User: The target is glutaredoxin from Pentapetalae.

Target sequence: MGTDVKLRADSAIDRLVKENKVVAFIKGSRSAPLCGFSQRVVGILENQGVDYESVDVLDEGYNSGLRETLKKYSNWPTFPQIFVNGELLGGFDILSSMQEKGELSSLSKK

Starting binder: MSKKEIIDEYEKKLLKIVRKNEKKSREEKKNLLLEFAKEIIKDLGLESKLAEINKYIEDYSELVFNSDDFEDSALMLIMAFRRLVQ

This is the structural model for those sequences.
């Protein structure tokens, strides 16, 4: 049971983050974030004009078990989680720091 | 125990505290994290980092909207400690 679900979820995550330049795993939708950290990250990405895919990790109907699978996949325990070019960039603290340093242009690149 | 293993044990304790205090006010949750952080600081000899950790807790508190955010703020605190001992 757990192995089958984990393997399928792992491969779906891996494909998504490798096929899209920026993927944001957030709590809620990009139009209606459900937590303050996700709201701030969405705001940063939108303000920079980043082309990104978002995934609502709280949507149990479609993404059941995704939060726990993502924690194992990324070795990162919190949300949001931002992936760039198939690699975990980080979460709120990392993205906020990049904004303060003016380093966000790398997220708009190919 | 390595510093990583010590922090792992604190993470387990903190998650139990988070579950028991889901209905607390934002201010009460902030104070719980601060008191918990002081214990970690003492065990790891990080007294010089108290002001930095306190600033993180204050900043996180402003973004905690619900119990799920409380858990994330607690885990972000743990991750801040992991970065400090690297």
């Amino acid at each position: 049971m757990g192995t089958d679900v984990k393997l399928r979820a792992d491969s779906a995550i891996d494909r998504l983050v490798k096929e899209n330049k920026v993927v944001a795993f957030i709590k809620g939708s990009r139009s209606a974030p459900l937590c303050g950290f996700s709201q701030r990250v969405v705001g940063i990405l939108e303000n920079q004009g980043v082309d990104y895919e978002s995934v609502d990790v709280l949507d149990e109907g479609y993404n059941s078990g995704l939060r726990e699978t993502l924690k194992k996949y990324s070795n990162w325990p919190t949300f949001p989680q931002i992936f760039v070019n198939g690699e975990l960039l980080g979460g709120f603290d990392i993205l906020s720091s990049m904004q303060e340093k003016g380093e966000l242009s790398s997220l708009s690149k190919k | 125990m390595s510093k990583k293993e010590i922090i792992d044990e604190y993470e387990k304790k903190l998650l139990k505290i988070v579950r028991k205090n889901e209905k607390k006010s934002r201010e009460e949750k902030k104070n719980l994290l601060l008191e918990f952080a002081k214990e970690i600081i003492k065990d790891l000899g990080l007294e010089s980092k108290l002001a930095e950790i306190n600033k993180y807790i204050e900043d996180y508190s402003e973004l905690v909207f619900n119990s799920d955010d409380f858990e994330d703020s607690a885990l972000m605190l743990i991750m801040a400690f992991r970065r400090l001992v690297q």

Advisor: Every structure and binding outcome here is a computed prediction, not a measurement.

User: Would L63->W help or hurt the binder's interaction with the target?

Advisor: It is predicted to help, and this candidate becomes the best design so far. In the binder's third helix, L63 lies against target G36, F37, R40 and F92. Tryptophan loses a backbone hydrogen bond to G36 but touches the same residues, and its broad ring probably covers this partly aromatic patch more fully. Nearby, binder V64 gains contact with target F37, and binder D69 a hydrogen bond to the target's G36 backbone.

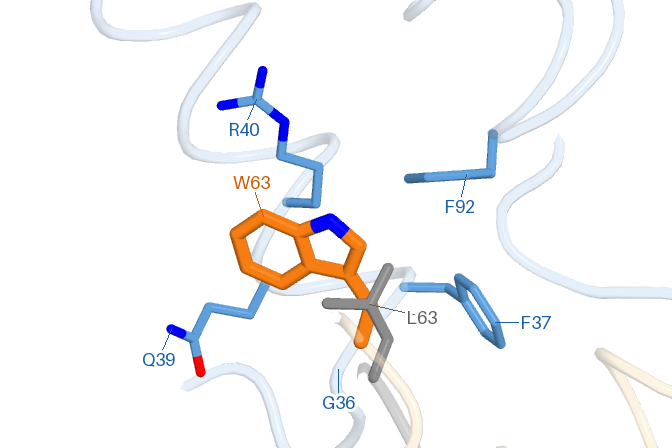
L63->W beside target G36, F37, R40 and F92, with the old side chain gray, the new one orange and target residues blue. Throughout, dashed lines are the polar contacts of just the one model drawn; the text follows the consensus of the predictions, so the two can differ.

User: Keeping W63, true or false: Y60->I + L75->I + M76->F makes it a weaker binder.

Advisor: True, predicted binding is far weaker, so all three are dropped. In the third helix, Y60 touches target F37 and F92 and hydrogen-bonds to D93, whereas isoleucine keeps only F37. In the fourth, I75 still meets target T78, and F76 adds T78 to its contacts. Binder D68 also loses its salt bridge to target R67. The lost polar contacts may matter, but no mutation is isolated.

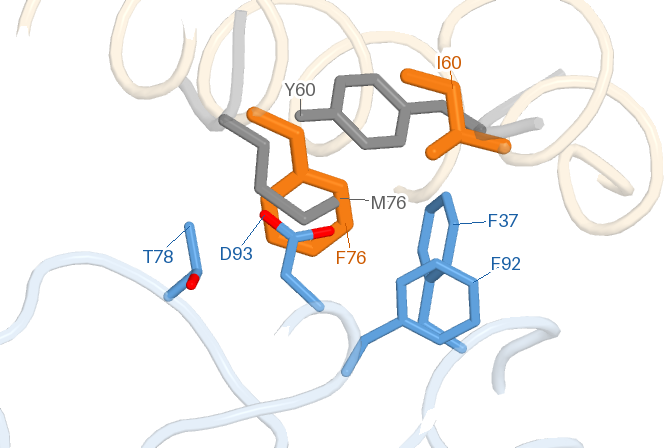
M76->F and Y60->I with target F37, T78, F92 and D93.

User: Does Y60->H + F65->W + D72->E strengthen binding?

Advisor: Yes, in the prediction, making this the best design so far. H60 retains contact with target F37 and F92 and the hydrogen bond to D93. In the binder's loop, W65 extends from target G36 to C35 and Q39. In the fourth helix, E72 keeps the salt bridge to target K27 and adds contact with F79, including a backbone hydrogen bond. Binder Y56 also engages target D93. The gain belongs to the set as a whole.

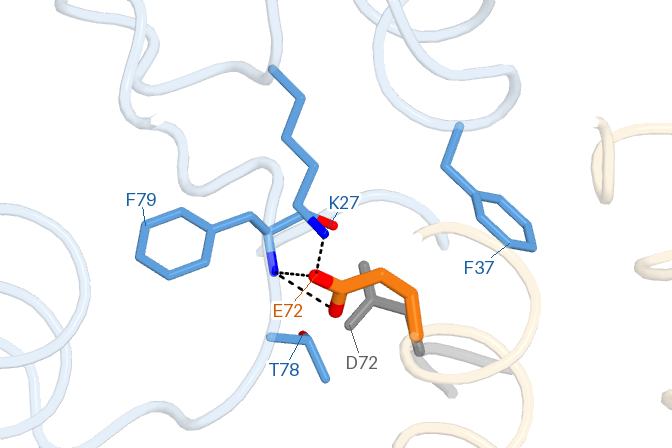
D72->E with target K27, F37, T78 and F79.

User: From there, does binding get worse or better with E72->D?

Advisor: Better, by prediction, so the best design so far now carries H60, W63, W65 and the original D72. Aspartate touches target F79 less, yet preserves the hydrogen bond to its backbone, the K27 salt bridge and the contacts with F37 and T78. Contacts alone don't explain the gain; perhaps the shorter acid does the same job with less flexibility to lose.

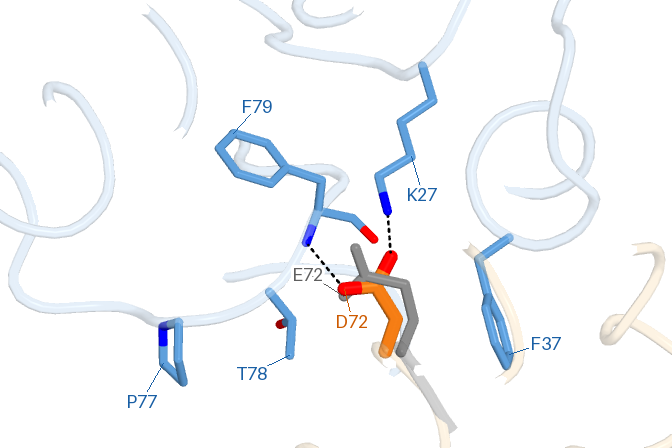
E72->D with target K27, F37, P77, T78 and F79.

User: Would N66->K + E71->R + M76->E help or hurt?

Advisor: It is expected to hurt badly, and is not kept. No reliable bound arrangement emerges, so new contacts are unknown. The binder's N66 normally hydrogen-bonds to the backbone of target L34, while its E71 has no consistent partner. M76 rests against target F37 and F92, where a charge would plausibly be costly to bury.

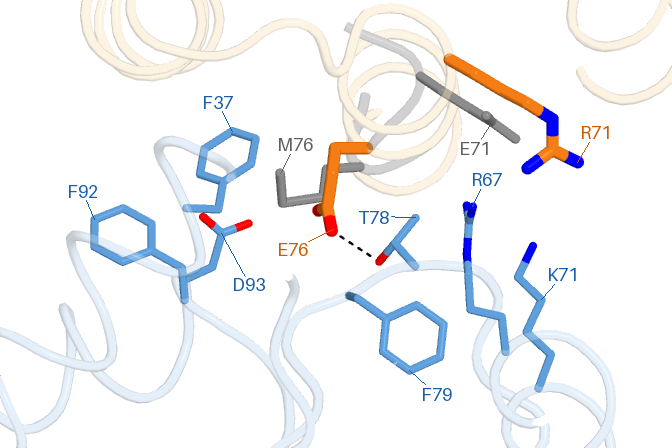
M76->E and E71->R with target F37, R67, K71, T78, F92 and D93.

User: True or false: H60->N weakens binding.

Advisor: True, modelled binding falls sharply and the binder's placement becomes uncertain, so H60 stays. Histidine both touches target F37 and F92 and hydrogen-bonds to D93. Asparagine can form hydrogen bonds too, but has no ring. Since tyrosine also serves here, the site seems to favor an aromatic ring with a polar group.

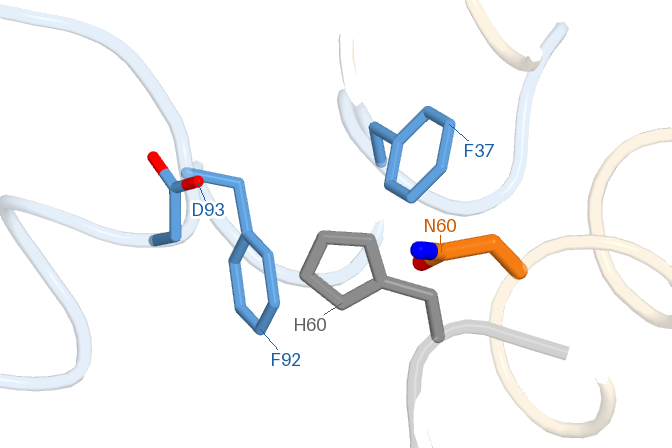
H60->N with target F37, F92 and D93.

User: Does N66->F strengthen binding?

Advisor: No, it is predicted to be much weaker, with no dependable docking, and N66 remains. Phenylalanine's side chain cannot replace this loop residue's hydrogen bond to the target's L34 backbone. Its bulk may also disturb the loop's shape.

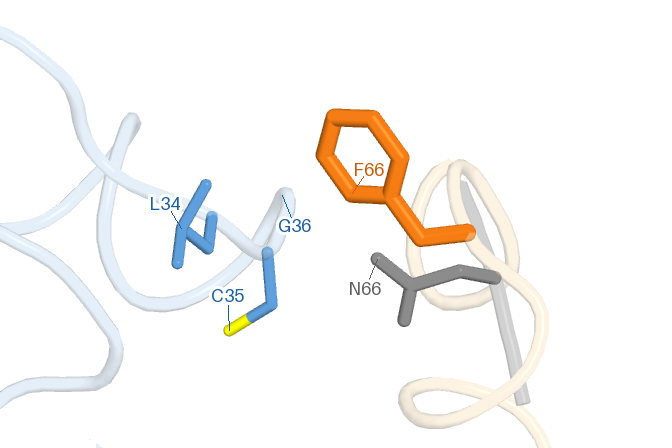
N66->F with target L34, C35 and G36.

User: Is binding worse or better with V64->R + D68->A + D72->Y?

Advisor: Far worse, as computed, and the candidate is set aside without a clear binding mode. In the best design so far, V64 touches target F37, D68 pairs with target K27 and R67, and D72 also pairs with K27. Removing both acids probably leaves that positive patch without partners, though the arginine may contribute too.

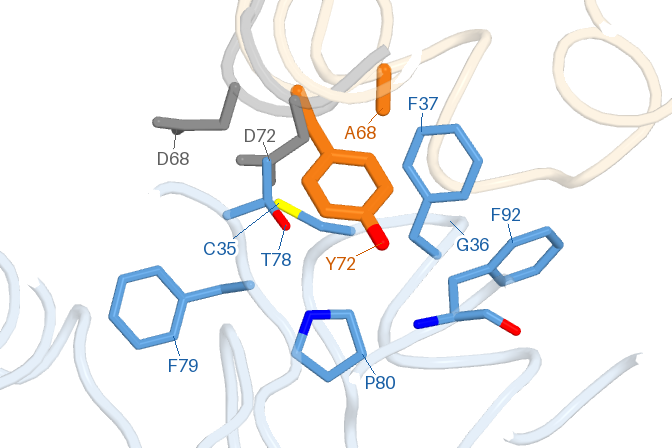
D72->Y and D68->A, overlaid on the earlier pose, with target C35, G36, F37, T78 and F79.

User: Would N66->M + D68->N + D69->E help or hurt?

Advisor: The prediction is that it hurts greatly, leaving no trustworthy complex, so none is retained. Methionine lacks the amide N66 offers target L34, and neutral N68 cannot form salt bridges to target K27 and R67. Early in the fourth helix, D69 hydrogen-bonds to the backbone of target G36 and F37, which a longer glutamate might overshoot. Any of these could be responsible.

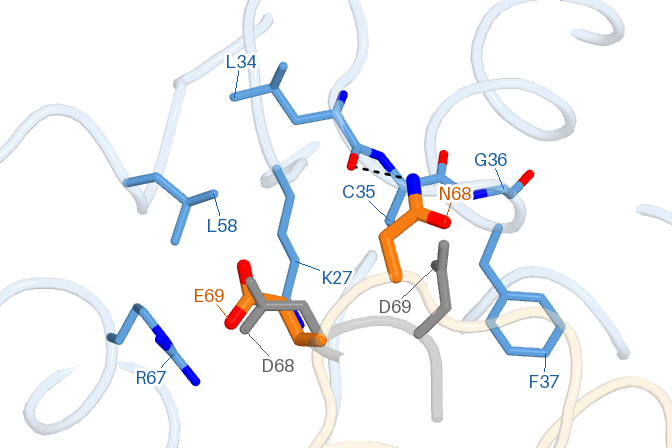
D69->E and D68->N with target K27, L34, C35, G36, F37 and R67.

User: True or false: D69->N + E71->D + M76->D weakens binding.

Advisor: True, predicted binding drops steeply, with no settled position on the target, and the candidate is discarded. Binder position 71 has no regular contact to lose. The likelier causes are removing D69's charge beside the target's G36 and F37 backbone, and replacing the oily M76 with an acid next to target F37 and F92.

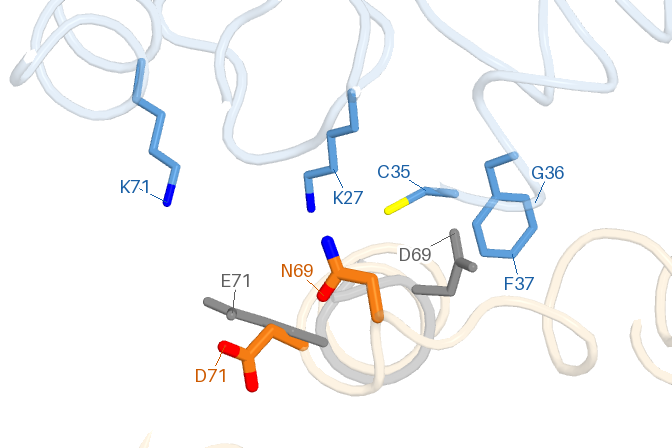
D69->N and E71->D, overlaid on the earlier pose, with target K27, C35, G36, F37 and K71.

User: Does L75->V strengthen binding?

Advisor: No, modelled binding is far weaker, so L75 stays. Leucine reaches target T78 from the fourth helix, while the shorter valine makes no lasting contact. Elsewhere, binder W65 loses target L34, and binder D68 loses C35 and its salt bridge to K27. This suggests leucine helps seat the whole interface.

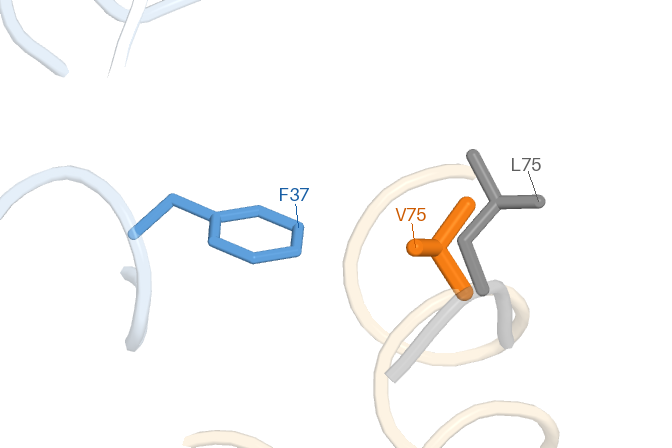
L75->V, with the old binder overlaid on the new pose, and target F37.

User: Does binding get worse or better with W65->I + D69->Y + M79->T?

Advisor: Much worse, according to the prediction, which cannot place the binder reliably; the mutations are rejected. W65 spans target L34, C35, G36 and Q39, and M79 reaches target W76 and P77. Both replacements are smaller and probably cover less, while tyrosine puts a bulky ring where D69 meets the target backbone.

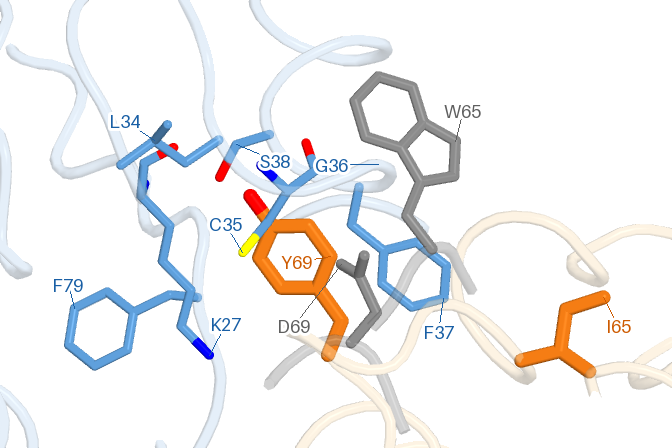
D69->Y and W65->I, overlaid on the earlier pose, with target K27, L34, C35, G36 and F37.

User: Would W65->F + D72->L + M76->F help or hurt?

Advisor: It is predicted to hurt severely, with no convincing bound structure, and is not carried forward. Leucine cannot reproduce D72's salt bridge to target K27 or its hydrogen bond to the F79 backbone. F65 shrinks the loop's ring, and F76 is stiffer than methionine against target F37 and F92. Their separate effects are unknown.

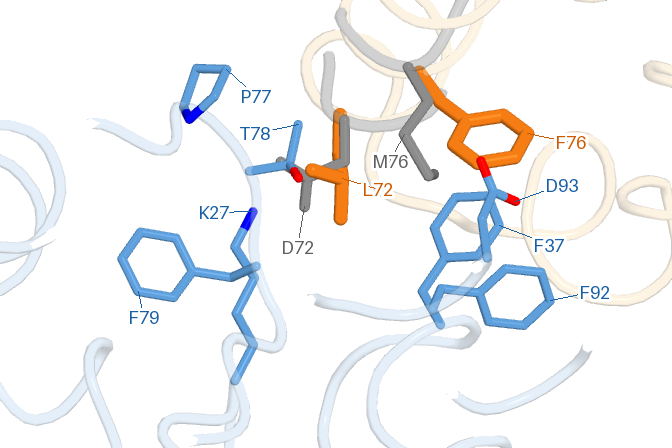
D72->L and M76->F, overlaid on the earlier pose, with target K27, F37, T78, F79 and F92.

User: True or false: Y56->E + D69->G + L75->Q weakens binding.

Advisor: True, computed binding is far weaker and the docking unresolved, so nothing changes. Y56, in the third helix, hydrogen-bonds to target D93, which glutamate would tend to repel. Glycine removes the D69 side chain from beside target G36 and F37, and glutamine makes the contact with target T78 polar. Each is a plausible cost.

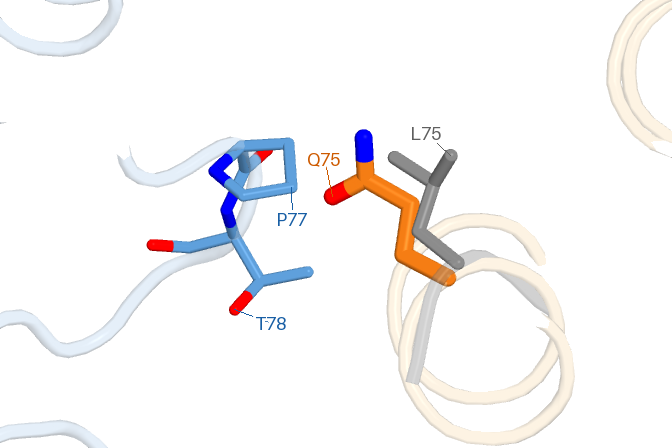
L75->Q, overlaid on the earlier pose, with target P77 and T78.

User: Does S73->E strengthen binding?

Advisor: No, a large loss is predicted, and S73 is retained. Both residues touch target F37 from the fourth helix, and binder D68 merely loses contact with target C35, so the contacts explain little. A larger, charged side chain may be unwelcome against that hydrophobic ring.

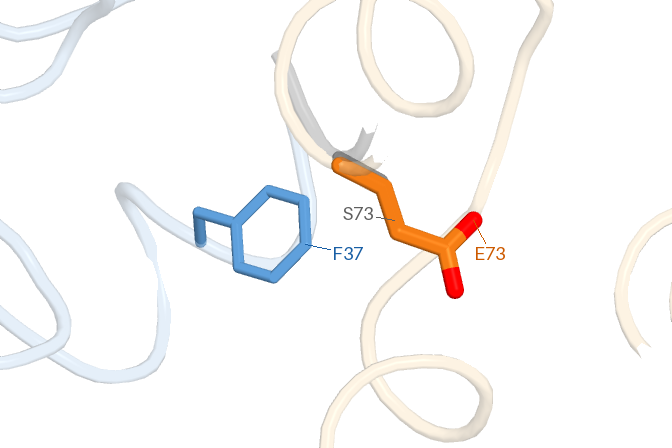
S73->E with target F37.

User: Is binding worse or better with W65->L?

Advisor: Far worse in the prediction, so W65 stays. Leucine touches only target G36, giving up L34, C35 and Q39, and binder D72 loses its hydrogen bond to the target's F79 backbone. Tryptophan's broad face appears to cover this stretch in a way leucine cannot.

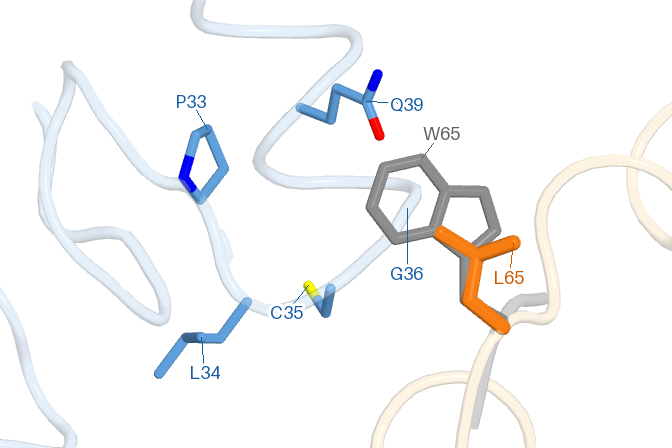
W65->L with target P33, L34, C35, G36 and Q39.

User: Would V64->F + N66->S + D69->A help or hurt?

Advisor: It is expected to hurt heavily, with no credible placement, and is dropped. Phenylalanine may crowd target F37 where V64 fits, serine may fall short of the target's L34 backbone, and alanine lacks D69's hydrogen-bonding side chain. The blame can't be apportioned.

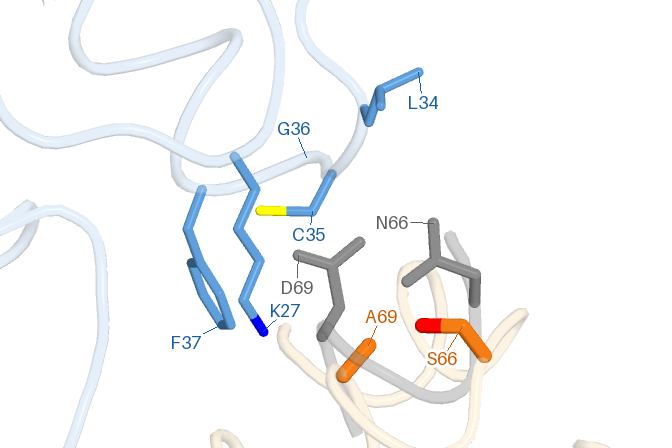
D69->A and N66->S with target K27, L34, C35, G36 and F37.

User: True or false: D69->T weakens binding.

Advisor: True, this alone greatly weakens predicted binding and leaves the complex ill-defined, so D69 is kept. Aspartate nestles against target C35 and F37 and hydrogen-bonds to the G36 and F37 backbone, at the start of a target helix. Such sites typically welcome a short, negative side chain, which would fit the poor showing of every candidate that replaces it.

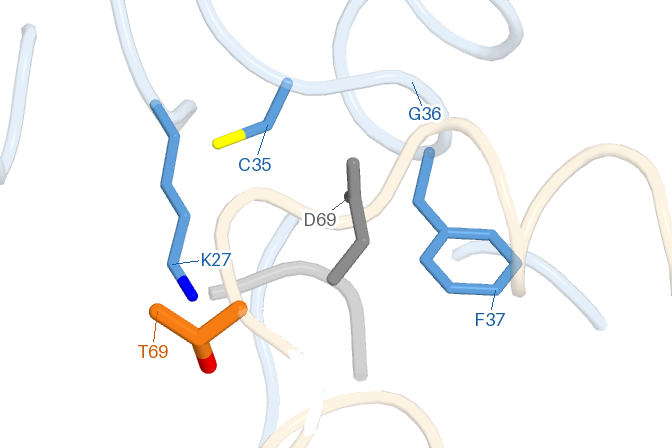
D69->T, overlaid on the earlier pose, with target K27, C35, G36 and F37.

User: Does W63->K + W65->E + M76->D strengthen binding?

Advisor: No, modelled binding is much weaker, with no reliable fit, and the candidate is discarded. Charges replace three large hydrophobic side chains that cover target G36, F37, F92 and their neighbors. Lysine would also sit near the like-charged target R40. Together they probably strip away much of the buried nonpolar surface.

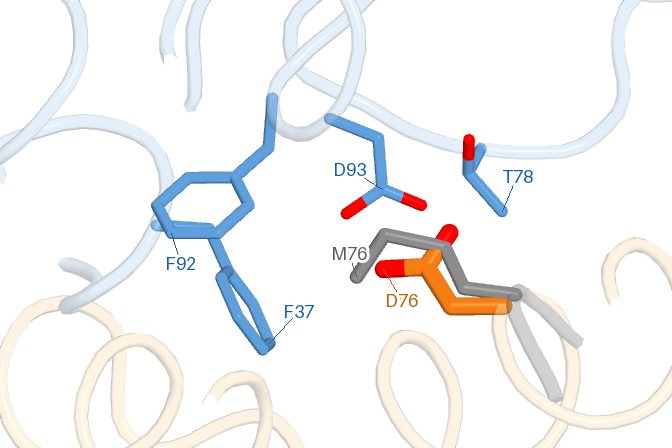
M76->D, overlaid on the earlier pose, with target F37, T78, F92 and D93.

User: Which design is best overall, and what does this target want?

Advisor: The best carries Y60->H + L63->W + F65->W. It is predicted to bind far better than the start, with a confidently modelled interface.

Final binder: MSKKEIIDEYEKKLLKIVRKNEKKSREEKKNLLLEFAKEIIKDLGLESKLAEINKYIEDHSEWVWNSDDFEDSALMLIMAFRRLVQ

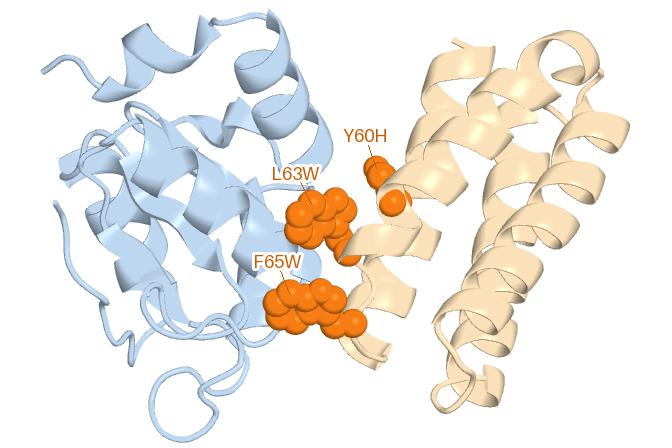
The whole final complex, target pale blue and binder pale orange, with side chains that differ from the start as orange spheres.

The predictions favor hydrophobic cover around target F37 and F92, supplied by binder W63, V64 and M76, and a ring with a polar group at binder position 60, which joins Y56 in hydrogen-bonding to target D93. They favor tryptophan at binder position 65 over target L34 to Q39, leucine at 75 against target T78, and a small, neutral residue at 73. Binder M79 extends the cover to target W76 and P77.

The favored polar contacts use short side chains: binder N66 to the target's L34 backbone, D69 to the G36 and F37 backbone, D68 to K27 and R67, and D72 to K27 and the F79 backbone.

Single mutations argue against losing the ring at binder position 60, shrinking W65 or L75, replacing N66 or D69, lengthening D72, or putting glutamate at 73. Less directly, combined mutations argue against neutralizing D68 or D72 and against charging the binder's hydrophobic positions 63, 65 and 76.